Mutating a minibinder against a PTS sugar transporter subunit IIA

The target is PTS sugar transporter subunit IIA from Terrisporobacter sp.

Target sequence: MKNNSVLNNNFIDLNLKSTNREGVLEELTDILYENKIIDDKDGFLKDVYIREYAGSTGVGNHIALPHGKSKYVRKASVVVGRTNCEIEWGSVDGLPVSFFILFAVPEYGDVGIEGKIISSICIKLADDDICRLLLDAKSNEEVFDILYDNN

Starting binder sequence: MSRERYEEFIRELERLRDERISLTELLRKFSDLFFRYSGGDDDLMRDVFEIFIGAILDYKARKPRRGPDDEEDARRAYREIADRIIEGYKRRR

Predicted complex (target, then binder):
């Protein structure tokens, strides 16, 4: 299974069980906590909700990019999830979402190569064709291949 | 980052702002400049993802009017995104 310092197989769950925004954010945050990326789930979630309340993170094409810059994040990381149902997210195109990329970024410290990888992932999401490929991905490896950029 | 490198970095960003290229290509070239000039340890590196995500959200919220390539809307969004990125760096530096 392919991995890099920001994204690995443990950070991809294409079968999220949740049916609403709050549940999705909790499931994705649990992944970060279980992998020791964050040390305070409630604190990190609060930082994510502060961003969510400042404006939509639904970028269209059924994809949401929730994110948090937080003192509880030990290392810049990306978590990818997909639900089997569509969830209201206030997306810019008015459509519900079913694919989620959660970005977790430390509030302080050197982000180094992780910052470059995260930037590359964000850039790919500007491309509607990439977004369509992510929605149709059949495996964690396919998601990784779509998002990974050998910088 | 030294003053000379910072000024050179800003000039390169402004040059790219004036290019007629796709959003994806603009962001890739901005990212390359960013890492080339900062080496990944600038405090602004930490905020680059929010700047890029915000720019992508702004672009997609403006939704092209017709056809797969509404040149007027794309050109306007492209310039606004470039200005937002450049302003973000200037403000945080």
């Amino acid at each position: 299974m392919k991995n890099n310092s920001v994204l690995n197989n443990n950070f991809i769950d294409l079968n999220l069980k949740s049916t609403n925004r709050e549940g999705v954010l909790e499931e994705l945050t649990d992944i970060l906590y279980e992998n020791k990326i964050i040390d305070d789930k409630d604190g990190f979630l609060k930082d994510v909700y502060i961003r969510e309340y400042a404006g939509s993170t639904g970028v269209g094409n059924h994809i949401a990019l929730p994110h948090g810059k937080s003192k509880y994040v030990r290392k810049a990381s990306v978590v990818v999830g997909r639900t089997n149902c569509e969830i209201e997210w206030g997306s810019v195109d008015g459509l519900p979402v079913s694919f989620f990329i959660l970005f977790a970024v430390p509030e302080y410290g050197d982000v180094g190569i992780e910052g470059k990888i995260i930037s590359s992932i964000c850039i790919k999401l500007a491309d509607d064709d990439i977004c369509r490929l992510l929605l149709d991905a059949k495996s964690n490896e396919e998601v990784f291949d779509i998002l990974y950029d050998n910088n | 980052m030294s003053r000379e490198r910072y000024e050179e970095f800003i000039r390169e960003l402004e040059r790219l702002r004036d290019e007629r290229i796709s959003l994806t290509e603009l962001l890739r070239k901005f990212s390359d400049l960013f890492f080339r000039y900062s080496g990944g340890d600038d405090d602004l590196m930490r905020d680059v993802f929010e700047i890029f995500i915000g720019a992508i959200l702004d672009y997609k919220a403006r939704k092209p009017r017709r056809g797969p390539d509404d040149e007027e809307d794309a050109r306007r969004a492209y310039r606004e995104i470039a200005d937002r990125i450049i302003e973000g760096y200037k403000r945080r530096r």

Every structure here, and every gain, loss or tie in binding, is computed rather than measured.

Relative to the starting design, is the T24D and M45P variant predicted to bind more tightly or more loosely? Far more loosely, so both mutations are dropped. The binder's Thr24 originally grazes the target's Ile123, Ala126 and Asp127, while its Met45 rests against target Val111. The variant cannot be placed reliably. Proline may disrupt the binder's third helix, and the new aspartate may repel target Asp127.

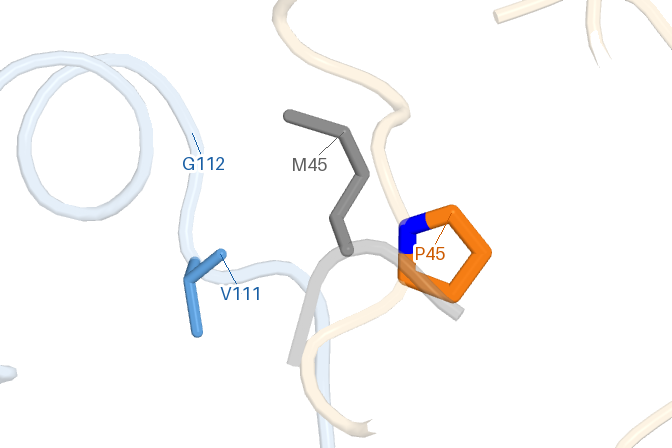
M45P near target Val111 and Gly112, with the old side chain in gray, the new one in orange and target residues in blue. Dashes in these pictures mark polar contacts in a single prediction; the discussion ignores those that don't recur across predictions.

Do L23R and K63Y strengthen predicted binding? No, it gets weaker, and the starting design stays. Binder Leu23, in the second helix, lies against target Ala126, whereas binder Lys63 has no lasting contact. The variant's position is uncertain, but a long, charged arginine plausibly suits that small nonpolar patch less well than leucine.

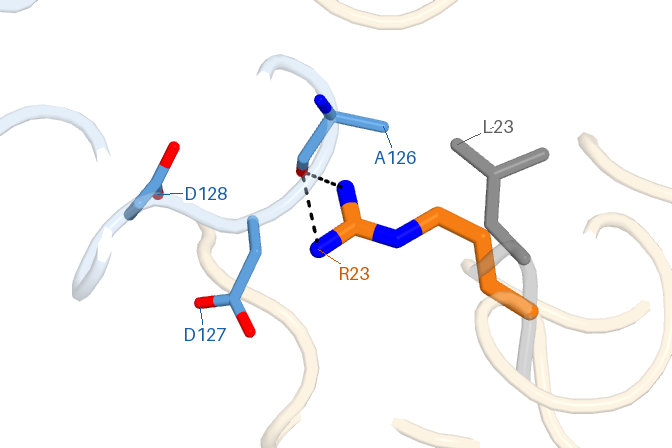
L23R near target Ala126, Asp127 and Asp128.

What is the predicted impact of T24R, G39P and R46F on binding strength? It is essentially unaffected, and none is kept. Binder Arg24 forms a salt bridge with target Asp127 but also approaches the like-charged Lys124. Binder Phe46 retains contact with target Lys69 and adds Val105, giving up arginine's hydrogen bond to the Glu107 backbone. Loop position 39 stays clear of the target. The binder's Ile53 and Ala61 lose touch with target His67 and Val92, respectively, so gains and losses may cancel.

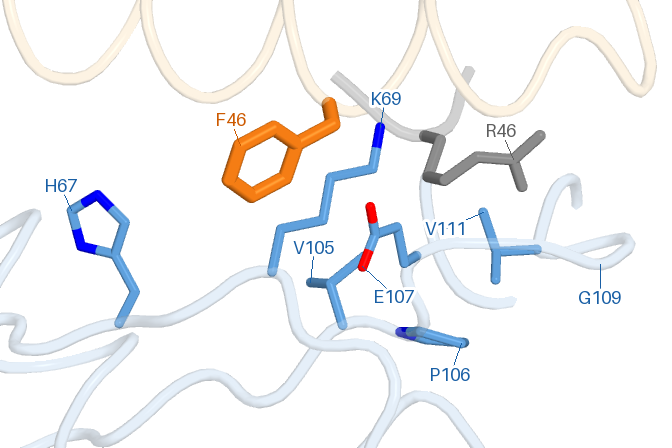
R46F with target His67, Lys69, Val105 and Glu107.

Would S31Q and M45F be expected to help or hurt the interaction? Help, and the pair becomes part of the best design so far. Binder Ser31 only brushes target Ser119 and Ile123. The longer glutamine lies along Ile123 and hydrogen-bonds to Ser119, Ser120 and the backbone of Lys116. Binder Phe45 keeps methionine's contact with target Val111 and extends to Gly115 and Ser119. Both seem to fill unused space along a target helix, though their contributions cannot be separated.

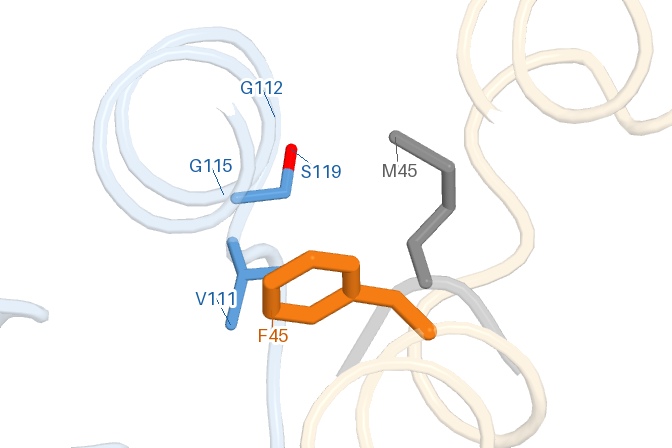
M45F with target Val111, Gly115 and Ser119.

Compared with the best design so far, is the R46F and K60R variant a tighter or a looser binder in the model? Tighter, and both mutations carry forward. Binder Phe46 trades arginine's hydrogen bonds to the target backbone from Pro106 to Gly109 for a seat against His67, Gly68, Lys69 and Val105. Binder Arg60 preserves lysine's salt bridge to target Asp128 and its bond to the Leu125 backbone, adding backbone bonds to Val59 and Ala126. Arginine's broad, branched tip can donate hydrogen bonds in several directions, which may suit this site.

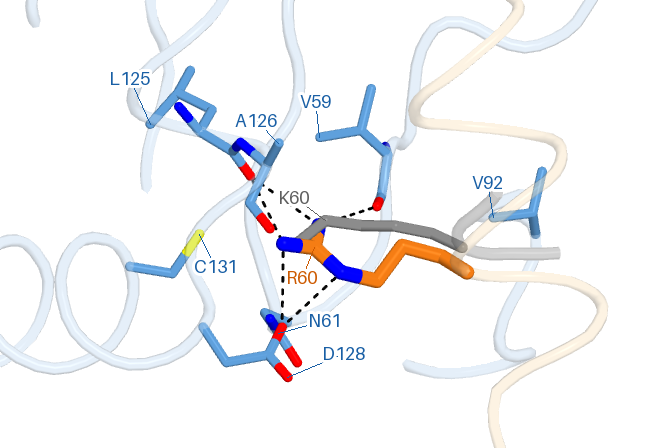
K60R with target Val59, Leu125, Ala126 and Asp128.

Do T24R, G40E and P64A strengthen computed binding? Yes, and all three are kept. Where threonine made only glancing contact, binder Arg24 lies across target Ile123 and Lys124, forms a salt bridge with Asp127 and hydrogen-bonds to Asn151. Binder Ala64 meets target Asp93, and removing proline may steady this end of the third helix. Binder Glu40 has no persistent contact, losing glycine's faint touch on the target loop around Val111. T24R appeared earlier in a neutral trial, so its value may depend on the accompanying residues.

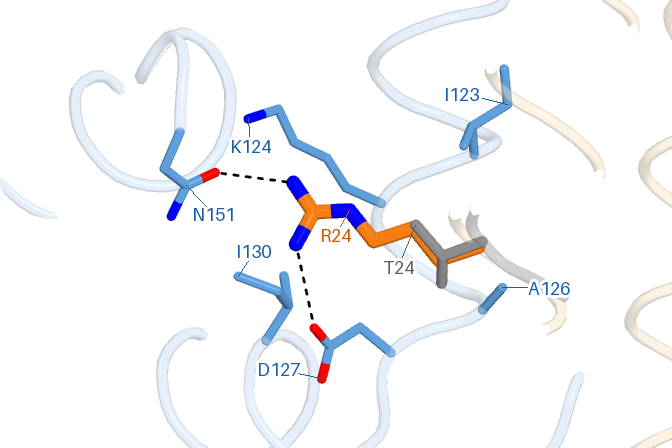
T24R with target Ile123, Lys124, Asp127 and Asn151.

How do F45L and R60S affect modelled binding strength? It decreases, and neither is retained. Binder Leu45 still touches target Val111 and Gly115 but lacks phenylalanine's reach to Ile118 and Ser119. Binder Ser60 holds only the hydrogen bond to the target's Val59 backbone, losing the Asp128 salt bridge and the bonds to Leu125 and Ala126. Either smaller side chain could account for the decline.

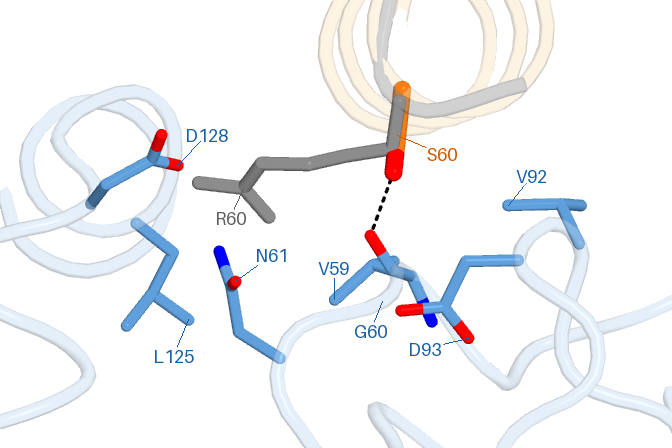
R60S with target Val59, Leu125 and Asp128.

Would D42H, F52L and R60L help or hurt the predicted interaction? Hurt, badly, so they are discarded. Beforehand, binder Asp42 sits in a loop without a regular partner, and binder Phe52 covers target Ser119 and Ile123. No dependable arrangement emerges for the variant. Leucine's side chain can supply neither the hydrogen bonds nor the charge of binder Arg60, making that mutation a likely contributor.

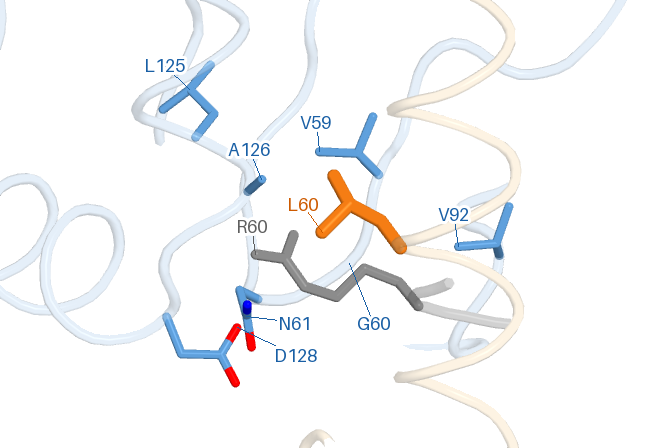
R60L near target Val59, Leu125, Ala126 and Asp128.

Is the E50D and R60Y variant expected to bind more tightly or more loosely than the best design so far? Much more loosely, and it is set aside. Binder Asp50 preserves glutamate's salt bridge to target Arg51 and hydrogen bond to His67, but the shorter side chain no longer nestles against that histidine. Binder Tyr60 hydrogen-bonds to target Asn61, Asp128 and the Leu125 backbone, yet loses the salt bridge and the backbone bonds to Val59 and Ala126. Neutral hydrogen bonds may be a poor substitute for the charge pair.

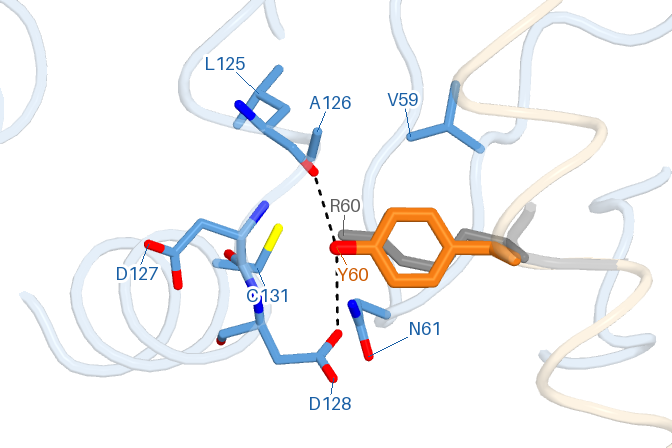
R60Y with target Asn61, Leu125 and Asp128.

Do R28H and R60H strengthen binding in the prediction? No, they weaken it, and both arginines stay. In the second helix, binder His28 sits more closely against target Ile123 than arginine does. Binder His60 touches target Val59 and Gly60 but makes none of arginine's hydrogen bonds or its salt bridge. Shorter and usually uncharged, it probably gives up more than position 28 gains.

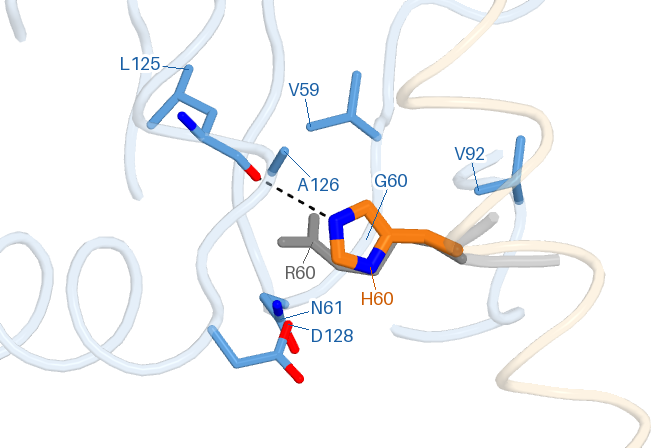
R60H with target Val59, Gly60 and Asp128.

What do R60Y and A64L do to predicted binding strength? It decreases sharply, so neither carries forward. Binder Tyr60 again bonds to target Asn61, Asp128 and Leu125 without a salt bridge. Binder Leu64 meets target Asp93 just as alanine does, and farther away the binder's Phe46 and Glu50 loosen from target His67. Tyrosine is common to both of the large losses involving R60Y, which casts suspicion on it without isolating it.

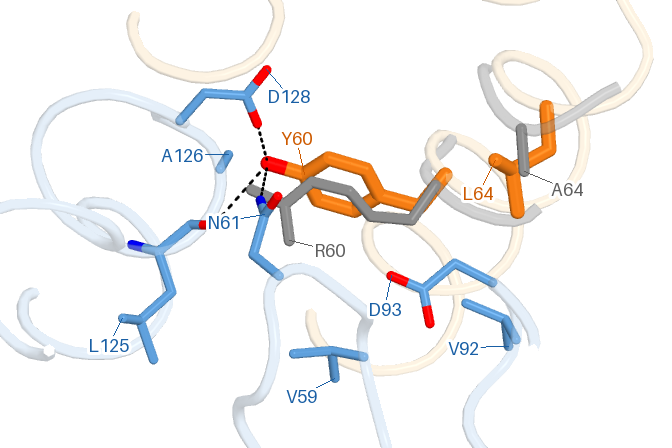
R60Y and A64L with target Asn61, Asp93, Leu125 and Asp128.

Would E50W and A64N help or hurt, as modelled? Hurt, by a wide margin, and both are dropped. Binder Trp50 forfeits the salt bridge to target Arg51 and the hydrogen bond to His67. Its ring spreads over target His67, Gly68, Lys69 and Val105, while binder Phe46 loses His67 and Lys69, suggesting that the rings compete for one surface. Binder Asn64 only skims target Val92 and Asp93. A new salt bridge from binder Asp47 to target Lys69 apparently cannot compensate.

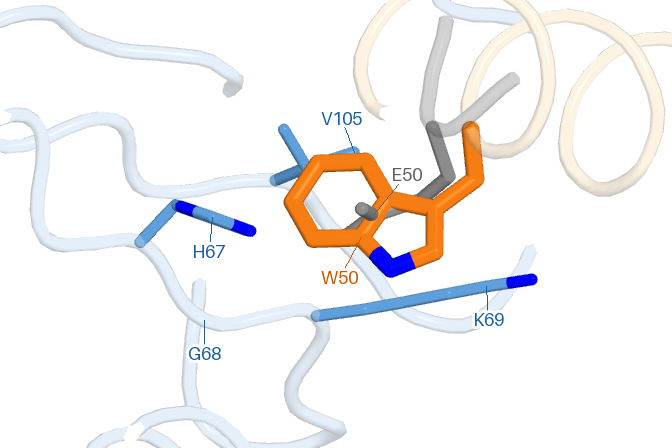
E50W with target His67, Gly68, Lys69 and Val105, the old binder overlaid on the new pose.

Against the best design so far, is the R28L, F46L and F49M variant a tighter or a looser predicted binder? Looser, and it is not kept. Binder Leu28 settles against target Ile123, but binder Leu46 holds only Lys69, losing His67 and Val105. Binder Met49 keeps target His67 and Phe103 and gains Val105, while letting go of Ile118 and Cys122. Broad aromatic rings seem to cover this largely nonpolar surface better than their replacements.

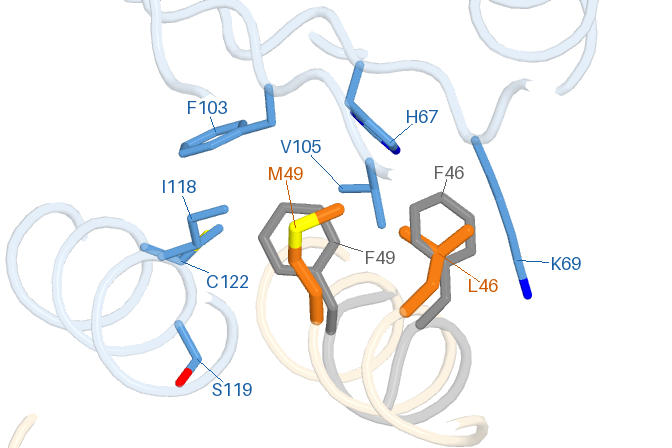
F49M and F46L with target His67, Lys69, Phe103, Val105, Ile118 and Cys122.

Do Y6R and R60K strengthen modelled binding? No, it gets far weaker, and the best design so far stands. Binder position 6, in the first helix, has no stable target contact with either residue, although losing tyrosine might disturb the fold. Binder Lys60 keeps the salt bridge to target Asp128 and the Leu125 backbone bond, and adds a bond to Asn61, but loses those to Val59 and Ala126. Positive charge alone may not be enough here.

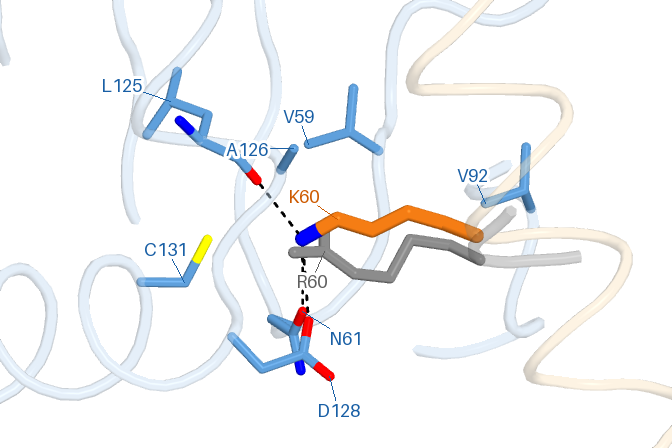
R60K with target Val59, Asn61, Leu125, Ala126 and Asp128.

What impact are R28F and F52M expected to have on binding strength? It increases, and both join the best design so far. Binder Phe28 merely grazes target Ile123, as arginine does, and binder Met52 covers the same target residues as phenylalanine, Ser119 and Ile123. The contacts do not explain the gain. Flexible methionine may simply fit more comfortably against the target helix.

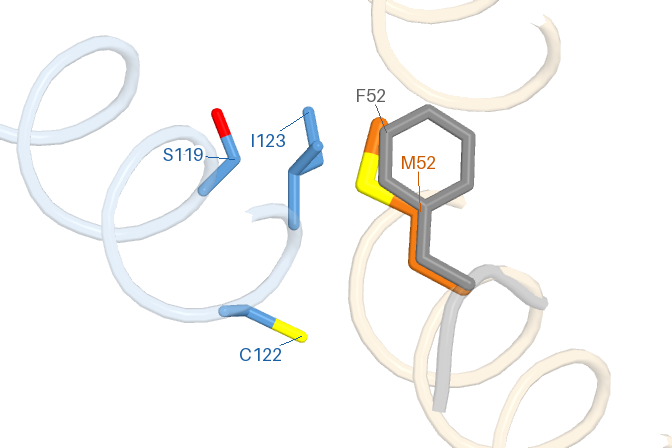
F52M with target Ser119, Cys122 and Ile123.

Would Q31H and R60K help or hurt the computed interaction? Hurt, substantially, so neither is adopted. Binder His31 lies against target Lys116, Ser119 and Ile123 and still hydrogen-bonds to Ser119, but loses glutamine's bonds to Ser120 and the Lys116 backbone. Binder Lys60 again keeps its salt bridge while lacking the bonds to the target backbone at Val59 and Ala126. Thinner hydrogen bonding at both sites is a plausible cause.

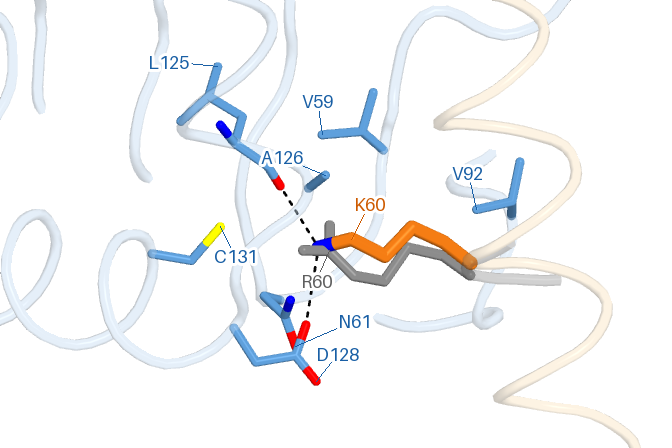
R60K with target Val59, Leu125, Ala126 and Asp128.

Is the G39P and M52F variant predicted to be a tighter or a looser binder than the best design so far? Looser, so Gly39 and Met52 remain. Binder position 39 again has no lasting contact, and the restored Phe52 meets target Ser119 and Ile123 just as methionine does, so the contacts offer no explanation. The result fits a preference for methionine, but proline could also strain the binder's loop.

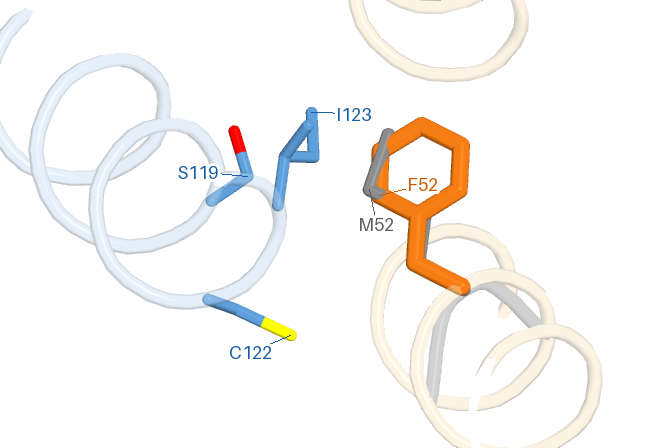
M52F with target Ser119, Cys122 and Ile123.

Do I53V and L57Q strengthen predicted binding? No, it weakens, and both are dropped. Binder Ile53 fits against target His67 and Cys122, which the shorter valine scarcely reaches. Binder Gln57 retains leucine's contacts with target Val59 and Val92 and adds hydrogen bonds to the backbone of Ser56 and Gly58, while binder Ala61 loses Val92. The new bonds may not repay the looser fit and the cost of burying a polar group.

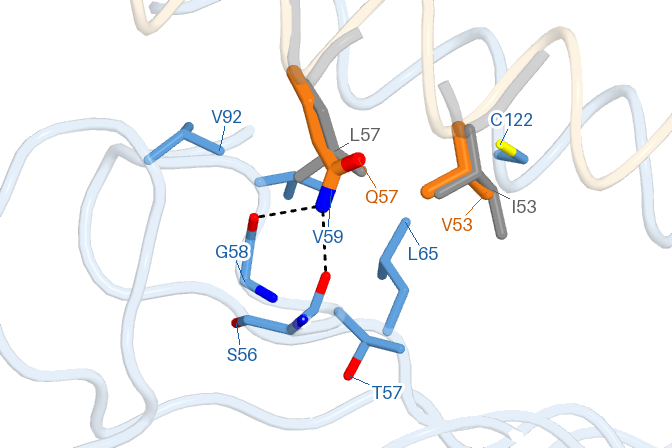
L57Q and I53V with target Ser56, Gly58, Val59, Val92 and Cys122.

The best design overall carries T24R, R28F, S31Q, G40E, M45F, R46F, F52M, K60R and P64A. It is predicted to bind far better than the starting design, with a confidently modelled interface.

Final binder sequence: MSRERYEEFIRELERLRDERISLRELLFKFQDLFFRYSGEDDDLFFDVFEIMIGAILDYRARKARRGPDDEEDARRAYREIADRIIEGYKRRR

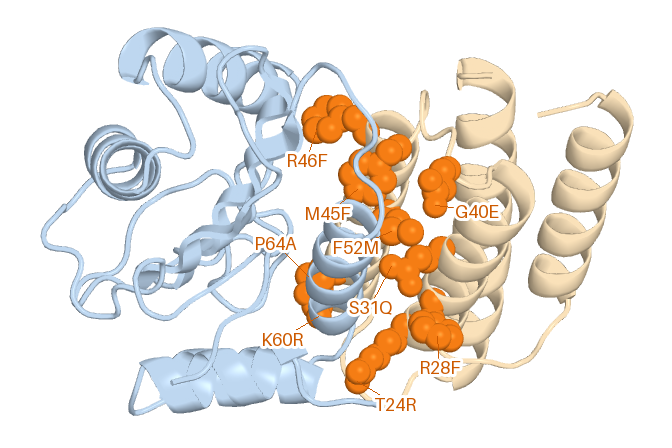
The final complex, with the target in pale blue, the binder in pale orange and side chains that differ from the start as orange spheres.

Since mutations always come in groups, the preference at any one position is an inference. The predictions favor a well-filled nonpolar center on the binder's third helix: Phe45 against target Val111, Gly115 and Ile118, Phe46 against His67, Lys69 and Val105, and Phe49 against Phe103 and Cys122. Binder Met52, Ile53 and Leu57 continue this surface, while Leu23 and Leu27 cover target Ala126 and Ile123.

Around that center, they favor long polar side chains. Binder Gln31 bonds to target Ser119 and Ser120, Glu50 engages Arg51 and His67, and Arg24 pairs with Asp127. The most consistent preference is for binder Arg60, which combines a salt bridge to target Asp128 with backbone hydrogen bonds; every variant replacing it fares worse. The predictions argue against shrinking the central side chains, crowding position 50, placing proline at 45, putting an acid at 24 or a charge at 23, and exchanging Arg60 even for lysine.